# An antibody Fv against an Asgard Roadblock/LAMTOR2 protein

A glutamate on a β-strand presents a negative charge beside the hydrophobic end of a helix in the target, a Roadblock/LAMTOR2 domain-containing protein from the Asgard group. The binder is an antibody Fv. All structures and outcomes here are computed, and none has been tested experimentally.

Target: MTSESFHDISTEISSGTLKVRIMELQNGLLILLSDSDEFRLGLSAVAMPGMEDRKNPTSTGIFTFDTNAMLIRTLSEQITTISGQSCMVISSVRNLNQLKLMEIMNVLKGILTA

Starting design: VH: QVQLVQSGAEVKKPGSSVKVSCKASGYILRSYAIHWVRQAPGQGLEWIGYINILLGLTEYNQKFKDKATITADESTNTAYMELSSLRSEDTAVYYCARYLVALKYWGQGTLVTVSS VL: DIQMTQSPSTLSASVGDRVTITCSASSSVSRLHWYQQKPGKAPKLLIYTVSNLQSGVPARFSGSGSGTEFTLTISSLQPDDFATYYCHQSNNHPSTFGQGTKVEVK

Structure prediction before any mutation:
Amino acid sequence: MTSESFHDISTEISSGTLKVRIMELQNGLLILLSDSDEFRLGLSAVAMPGMEDRKNPTSTGIFTFDTNAMLIRTLSEQITTISGQSCMVISSVRNLNQLKLMEIMNVLKGILTA
Amino acid sequence: QVQLVQSGAEVKKPGSSVKVSCKASGYILRSYAIHWVRQAPGQGLEWIGYINILLGLTEYNQKFKDKATITADESTNTAYMELSSLRSEDTAVYYCARYLVALKYWGQGTLVTVSS
Amino acid sequence: DIQMTQSPSTLSASVGDRVTITCSASSSVSRLHWYQQKPGKAPKLLIYTVSNLQSGVPARFSGSGSGTEFTLTISSLQPDDFATYYCHQSNNHPSTFGQGTKVEVK
């Protein structure tokens, strides 16, 4: 129970409180995002690093219900880009849009790279 | 299990240099920034700088920019900090630490003593 | 640079006391962390991002604050809590620590 490789962060973005859970797995990161008091299943994607000759991450959506598939895939790819690790992102942030994606990514940069 | 193991204590003469190593295990060094922090005897913690291999970033506290050089060797999963032109004021314990959210994993510290 | 100032520098307390340590930043920070250090040992992360308790840290530790003013509270001091405590900001480089607060036996 103790010494678990995860961290919970609450922070303010323009639309309210963002909750983040980051779990280190042996082979990557699991990142949960919520705009409420609870984490829930929602928009999700996985990404993995590109090979040396091809630097762009690859990704796929897992739970995508509409045009937001691009947003969650982009977020997962950006996380993989700055961390160098495969990741899975699960977001229950309501009304995900480009502004929220940018704000979430800024938060994650401070968590992952500082 | 993430672990940072530093090289052993050093006794150095003024004007010489020292290179402290920080070997990471349980993760790939490239994926997380390694920070260096010093603590002079009886004093507080002082941030020296960091390296993020993946992003190609190395940054220094301006106080240490001409004193410290931070490098890494991915093939050995080891970060290094070299201190040049040592003076008695450089006597301190030097720590490496890995960043994720905060500095959770710390090396055991390396005492560098500079005396004539 | 963001200066971090802790108060008090030294605190004498007894087991069972409620202990409060404050940390003031010269400009607003959100990534503020607290560490405990015992003689001869590396610092240990207690609280990250103002108020989040690190896994394995006893529940008697808590953090609060926002903007430029932050506190670390130990609700009922235990023998293991006599140590030096540091606040730390990671919003801006250079990343900076407070000067430390030594909690010692009364």
């Amino acid at each position: 129970m103790t010494s678990e490789s995860f961290h919970d962060i609450s922070t303010e973005i323009s639309s309210g409180t963002l909750k983040v859970r980051i779990m280190e797995l042996q082979n990557g990161l699991l990142i949960l995002l919520s705009d409420s008091d609870e984490f829930r299943l929602g928009l999700s994607a996985v990404a993995m690093p590109g090979m040396e000759d091809r630097k762009n991450p690859t990704s796929t959506g897992i739970f995508t219900f509409d045009t937001n598939a691009m947003l969650i895939r982009t977020l997962s790819e950006q996380i993989t880009t700055i961390s160098g690790q495969s990741c899975m992102v699960i977001s229950s942030v309501r009304n995900l849009n480009q502004l929220k994606l940018m704000e979430i990514m800024n938060v994650l940069k401070g968590i992952l790279t500082a | 299990q993430v672990q940072l193991v530093q090289s052993g204590a050093e006794v150095k003469k003024p004007g010489s240099s020292v290179k402290v190593s920080c070997k990471a295990s349980g993760y790939i060094l490239r994926s997380y920034a390694i920070h260096w922090v010093r603590q002079a005897p009886g004093q507080g913690l002082e941030w020296i700088g960091y390296i993020n291999i993946l992003l190609g970033l190395t940054e220094y506290n301006q106080k240490f920019k001409d004193k410290a050089t931070i490098t890494a060797d991915e093939s050995t999963n080891t970060a290094y900090m070299e201190l040049s032109s040592l003076r008695s004021e450089d006597t301190a314990v030097y720590y490496c630490a890995r960043y994720l959210v905060a500095l959770k994993y710390w090396g055991q510290g390396t005492l560098v003593t500079v005396s004539s | 640079d963001i200066q971090m100032t802790q108060s008090p520098s030294t605190l004498s307390a007894s087991v069972g006391d409620r202990v409060t340590i404050t940390c003031s930043a010269s400009s607003s920070v959100s990534r503020l962390h607290w560490y405990q250090q015992k003689p001869g040992k590396a610092p240990k992360l207690l609280i990250y991002t103002v108020s989040n308790l690190q896994s394995g840290v006893p529940a008697r530790f808590s953090g609060s604050g926002s903007g430029t003013e932050f506190t670390l509270t130990i609700s009922s001091l235990q023998p293991d809590d006599f140590a030096t405590y540091y606040c730390h900001q990671s919003n801006n480089h250079p990343s900076t620590f407070g000067q430390g607060t030594k909690v010692e036996v009364k």

H: and L: mark the binder's heavy and light chains, each numbered sequentially. Unprefixed residues belong to the target. Initially, H:Arg98 forms a salt bridge with that glutamate, Glu24. The rest of CDR-H3 touches the segment from Gly110 to Ala114, and the light chain meets the strand around His7. Each trial modifies the current lead and is compared with it.

## H:S31A

The H:S31A mutation is predicted to compromise affinity and is dropped. Alanine packs against Gln85 from CDR-H1 just as serine does, so the contacts leave the decline unexplained. A polar side chain may better suit the neighboring amide.

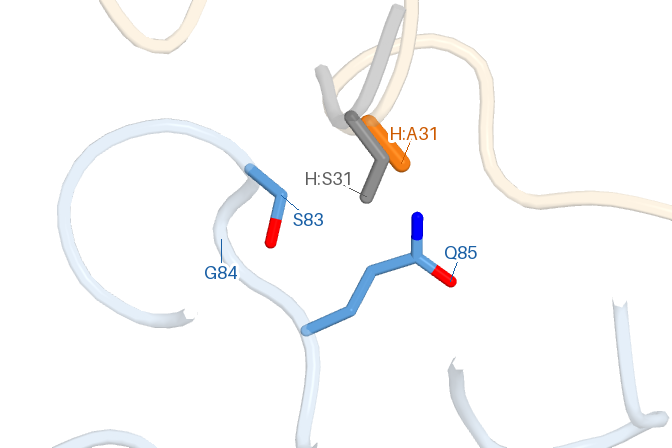
H:S31A near Ser83, Gly84 and Gln85, with the old side chain gray, the new one orange and the target's residues blue. In every panel, a dashed line is a polar contact in that particular model; the text counts only contacts that most of the models share.

## H:Y32L/H:A33V/L:Q54H

Checked in silico, H:Y32L/H:A33V/L:Q54H looks like a downgrade. Leucine gives up the hydrogen bonds from H:Tyr32 to Glu24 and Gln85, and L:His54 loses the glutamine's bond to His7. H:Val33 gains packing on Thr113. The lost polar contacts may outweigh that gain, although no single mutation can be blamed.

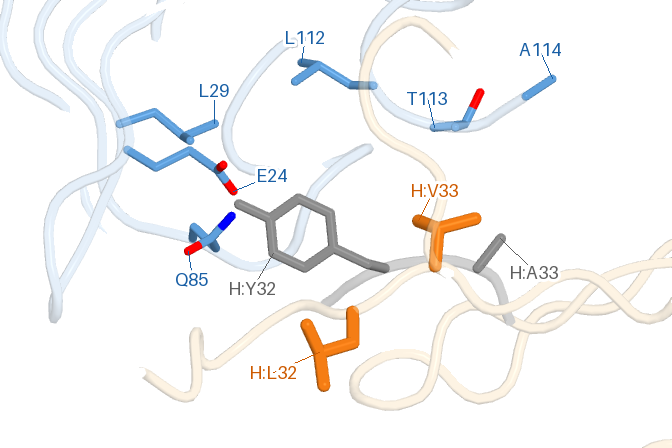
H:Y32L and H:A33V with Glu24, Gln85 and Thr113.

## H:N52G

Taken on its own, H:N52G appears to disfavor binding strongly in the model. H:Asn52 in CDR-H2 only grazes Thr113, yet the glycine variant has no reliable pose. Glycine's flexibility may unsettle the loop.

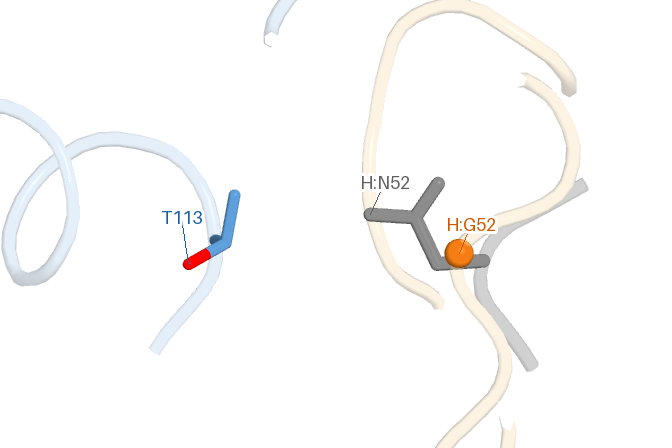
H:N52G beside Thr113.

## H:Y32M

Carrying H:Y32M, the binder is predicted to bind far worse than the current lead. Methionine merely brushes Ser83, and the hydrogen bonds to Glu24 and Gln85 disappear. A flexible thioether is probably a poor substitute for a rigid ring that holds a hydroxyl toward polar partners.

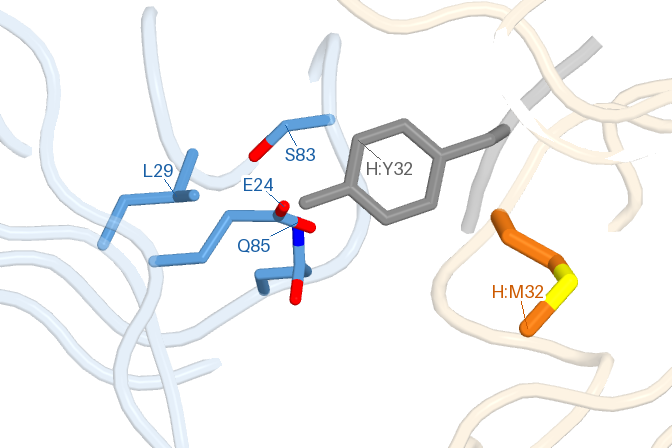
H:Y32M with Glu24, Leu29, Ser83 and Gln85.

## H:Y32Q/L:Y48R/L:N52I

The H:Y32Q/L:Y48R/L:N52I mutations sharply reduce predicted affinity. They replace H:Tyr32, the lightly engaged L:Asn52, and framework residue L:Tyr48, which packs on His7 and Asp8 and hydrogen-bonds to the Asp8 backbone. No dependable pose emerges, so the new contacts are unknown and individual effects cannot be separated.

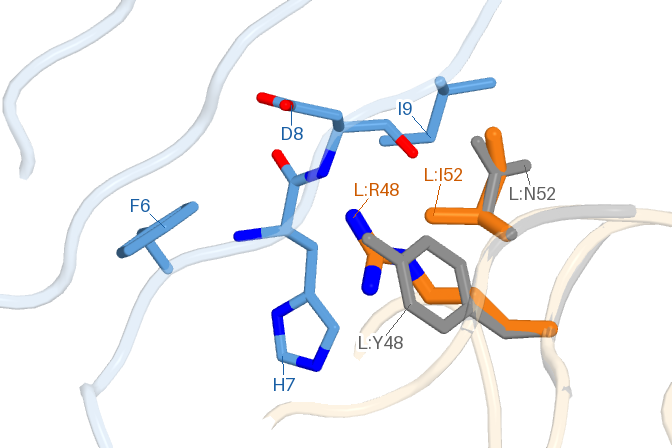
L:Y48R and L:N52I laid onto the earlier design's pose, near Phe6, His7, Asp8 and Ile9.

## H:L54P

In silico, H:L54P looks like an upgrade, and it is carried forward. Proline keeps the leucine's packing on Ile82, Ser83 and Gly84, where a target helix ends. H:Tyr32 adds packing on Glu24 and Leu29, and the H:Ser31 backbone bonds to Gln85, though the H:His35 bond to Ala114 and H:Leu55 packing on Thr113 lapse. Proline may stiffen CDR-H2 in a shape that also seats CDR-H1 better.

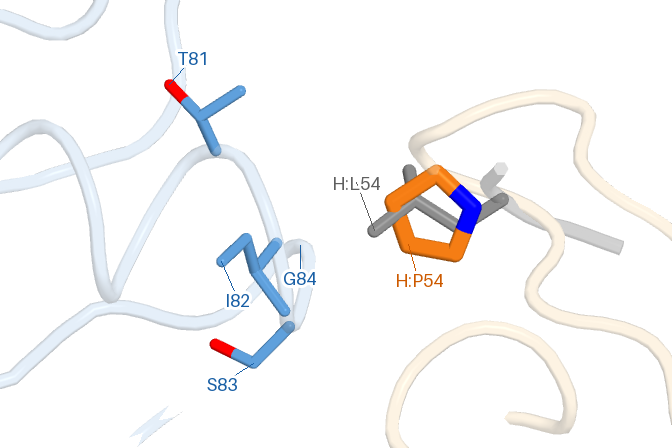
H:L54P against Thr81, Ile82, Ser83 and Gly84.

## H:R30Y

By itself, H:R30Y appears to disfavor modelled binding and is discarded. The CDR-H1 arginine only skims Ser83 and Gly84, and tyrosine finds no stable partner. H:Lys104 gains contacts with His7 and Glu24, but the recently acquired contacts of H:Ser31 and H:Tyr32 vanish, suggesting an indirect effect on the loop.

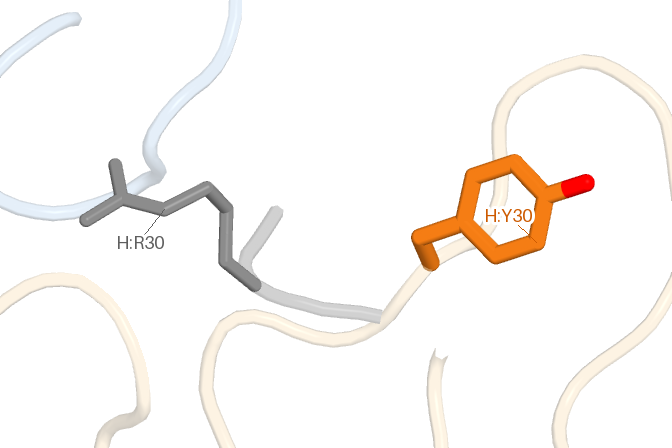
H:R30Y, with the old binder laid onto the new pose and no target residue close enough to draw.

## H:H35R

With H:H35R, the binder is expected to bind less well than the current lead. Histidine now hydrogen-bonds to the Thr113 backbone, whereas arginine bonds to the Ala114 backbone and packs on that residue. H:Leu100 loses Leu112, so the longer side chain may nudge the target away from CDR-H3.

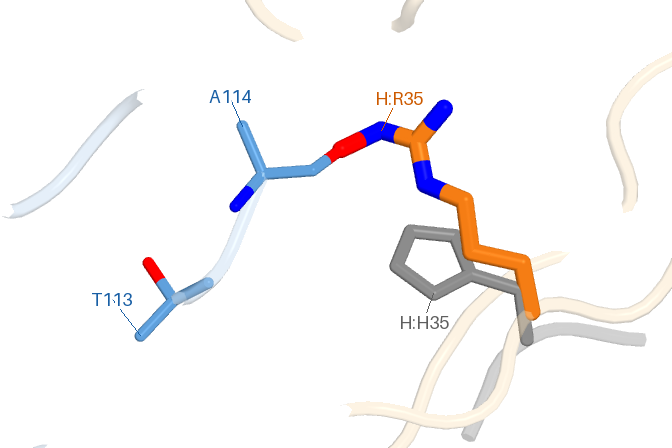
H:H35R beside Thr113 and Ala114.

## H:S31H

The H:S31H mutation boosts predicted affinity and joins the current lead. Histidine still packs on Gln85, though without the backbone hydrogen bond, and H:Leu100 gains packing on Ile111. Given the alanine result, a polar ring may suit Gln85 by offering both surface area and polarity.

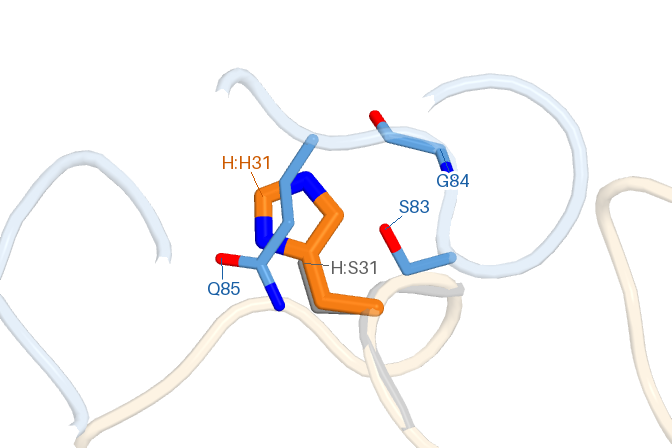
H:S31H near Ser83, Gly84 and Gln85.

## H:Y50G/L:R31N/L:S55N

Evaluated in silico, H:Y50G/L:R31N/L:S55N looks like a large downgrade. Glycine removes a ring that lightly touches Thr113, L:Asn31 hardly reaches Gly110 where arginine packs, and L:Asn55 adds only a faint contact with Glu4. H:Leu100 also loses Ile111 and Leu112, and L:Gln54 loses His7. Together, the smaller residues may leave the helix end poorly supported.

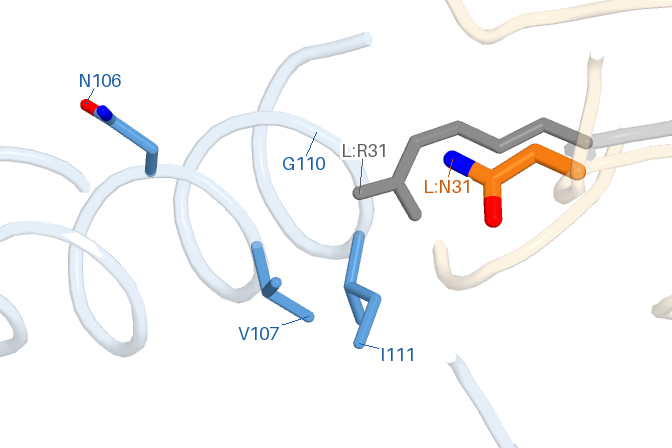
L:R31N facing Asn106, Val107, Gly110 and Ile111.

## H:V101T/L:Y48R/L:S90M

Taken as a set, H:V101T/L:Y48R/L:S90M appears to disfavor binding in the model. In CDR-H3, threonine keeps the backbone hydrogen bond with Ile111 but loses valine's packing on His7 and Ile9. L:Arg48 still lies against His7 but lacks tyrosine's bond to Asp8, while L:Met90, like serine, only grazes Ala114. A looser hold on the strand is a plausible shared cause.

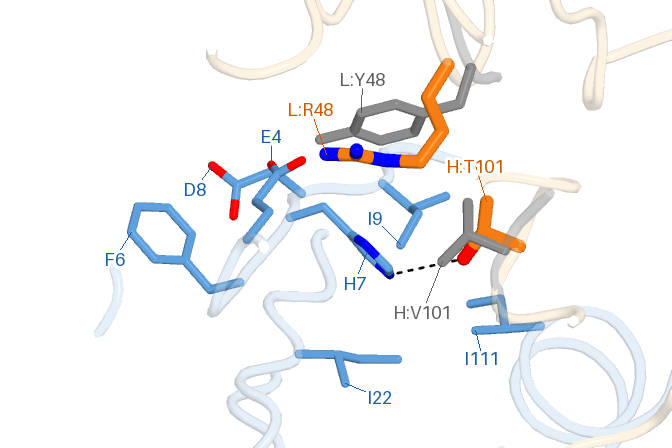
H:V101T and L:Y48R near His7, Asp8, Ile9 and Ile111.

## H:N52L/H:Y99F/L:Q54H

Carrying H:N52L/H:Y99F/L:Q54H, the binder is predicted to bind much worse than the current lead. H:Leu52 trades the asparagine's hydrogen bond to the Ile82 backbone for packing on Thr113. H:Phe99 keeps its packing from Ile111 to Ala114 but loses the bond to the Gly110 backbone, and L:His54 again fails to engage His7. This trial cannot show which loss matters.

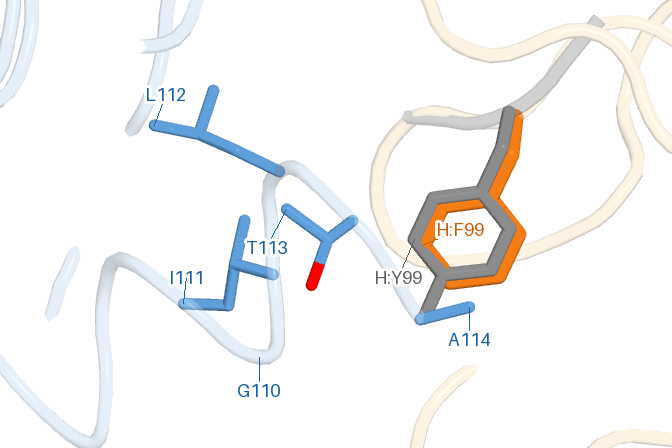
H:Y99F along the segment from Gly110 to Ala114.

## H:Y32F/H:A33Y/H:V101A

The H:Y32F/H:A33Y/H:V101A mutations severely compromise predicted affinity. Lacking the hydroxyl, H:Phe32 bonds to neither Glu24 nor Gln85. H:Tyr33 packs on Thr113, while H:Ala101 retains the Ile111 backbone bond and packs there, but releases His7 and Ile9. The pose shifts and CDR-H2 loses contacts from Thr81 to Ser83, perhaps because added bulk and lost anchors act together.

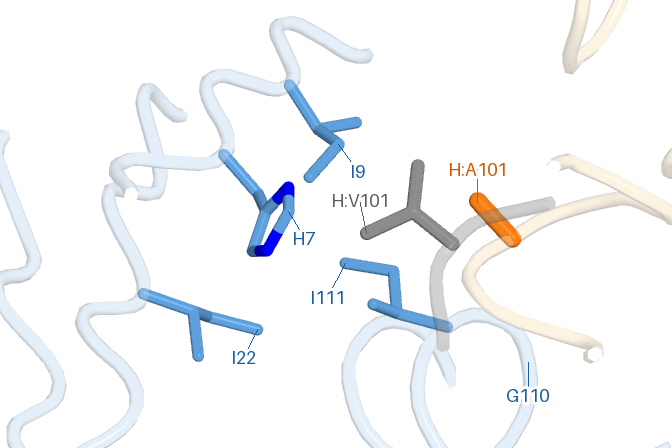
H:V101A among His7, Ile9, Ile22, Gly110 and Ile111.

## L:S30N/L:N52S/L:S95L

Checked in silico, L:S30N/L:N52S/L:S95L looks like an upgrade, and all three mutations are kept. In CDR-L1, the longer asparagine turns a glancing contact with Thr11 into a hydrogen bond. L:Ser52 preserves the bond that L:Asn52 now makes to the Asp8 backbone, and L:Leu95 just reaches Ala114. H:Ala33 and H:Asn52 also engage Thr113. The Thr11 bond may help, but its contribution is not isolated.

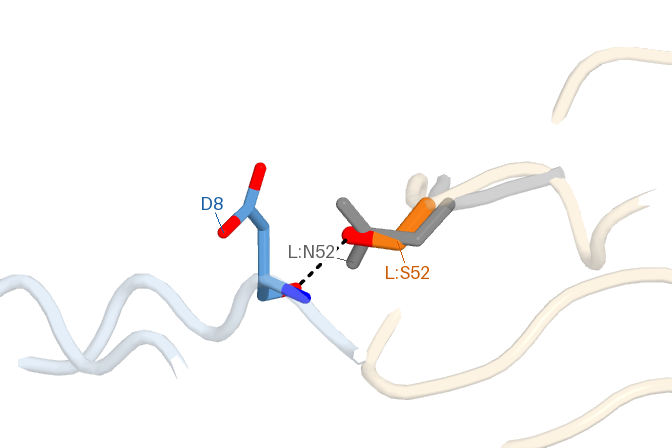
L:N52S beside Asp8.

## H:Y99F

Taken on its own, H:Y99F appears to be binding-neutral in the model, so tyrosine stays. Phenylalanine loses the Gly110 hydrogen bond but keeps the packing on Leu112, Thr113 and Ala114. The hydroxyl therefore seems dispensable, and the steep decline with H:N52L/H:Y99F/L:Q54H more likely involves the other mutations, although the backgrounds differ.

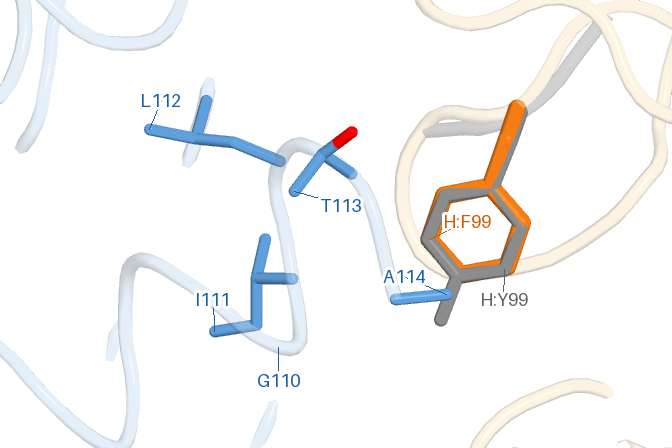
H:Y99F with Gly110, Leu112, Thr113 and Ala114.

## The resulting design

The best design carries H:S31H/H:L54P/L:S30N/L:N52S/L:S95L. Its interface is modelled with confidence, and it is predicted to bind far better than the starting design.

Final design: VH: QVQLVQSGAEVKKPGSSVKVSCKASGYILRHYAIHWVRQAPGQGLEWIGYINIPLGLTEYNQKFKDKATITADESTNTAYMELSSLRSEDTAVYYCARYLVALKYWGQGTLVTVSS VL: DIQMTQSPSTLSASVGDRVTITCSASSSVNRLHWYQQKPGKAPKLLIYTVSSLQSGVPARFSGSGSGTEFTLTISSLQPDDFATYYCHQSNNHPLTFGQGTKVEVK

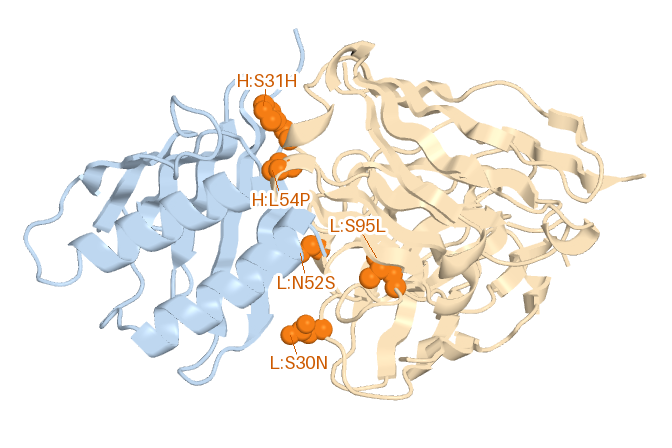
The whole final complex, with the target pale blue, the binder pale orange and side chains that differ from the start as orange spheres.

## What the predictions favor

Around Glu24 and Gln85, the predictions favor tyrosine at H:32, for both ring and hydroxyl, with a polar histidine at H:31. Beside the helix ending at Ser83, they favor proline at H:54 and asparagine at H:52. Along the segment from Gly110 to Ala114, an aromatic ring at H:99 suffices, with or without its hydroxyl. The H:Arg98 salt bridge and the hydrophobic contacts of H:Leu55 and H:Leu100 also carry the modelled interface, but are never varied.

On the strand from His7 to Thr11, the preferred design combines nonpolar H:Val101 with hydrogen-bonding L:Tyr48, L:Ser52, L:Gln54 and L:Asn30, although this evidence comes from grouped mutations.

The predictions argue against replacing H:Tyr32, and against glycine at H:52, alanine at H:31, tyrosine at H:30 and arginine at H:35. They also disfavor combinations that shed several hydrogen bonds or loosen the packing on His7, Ile9 and the helix end.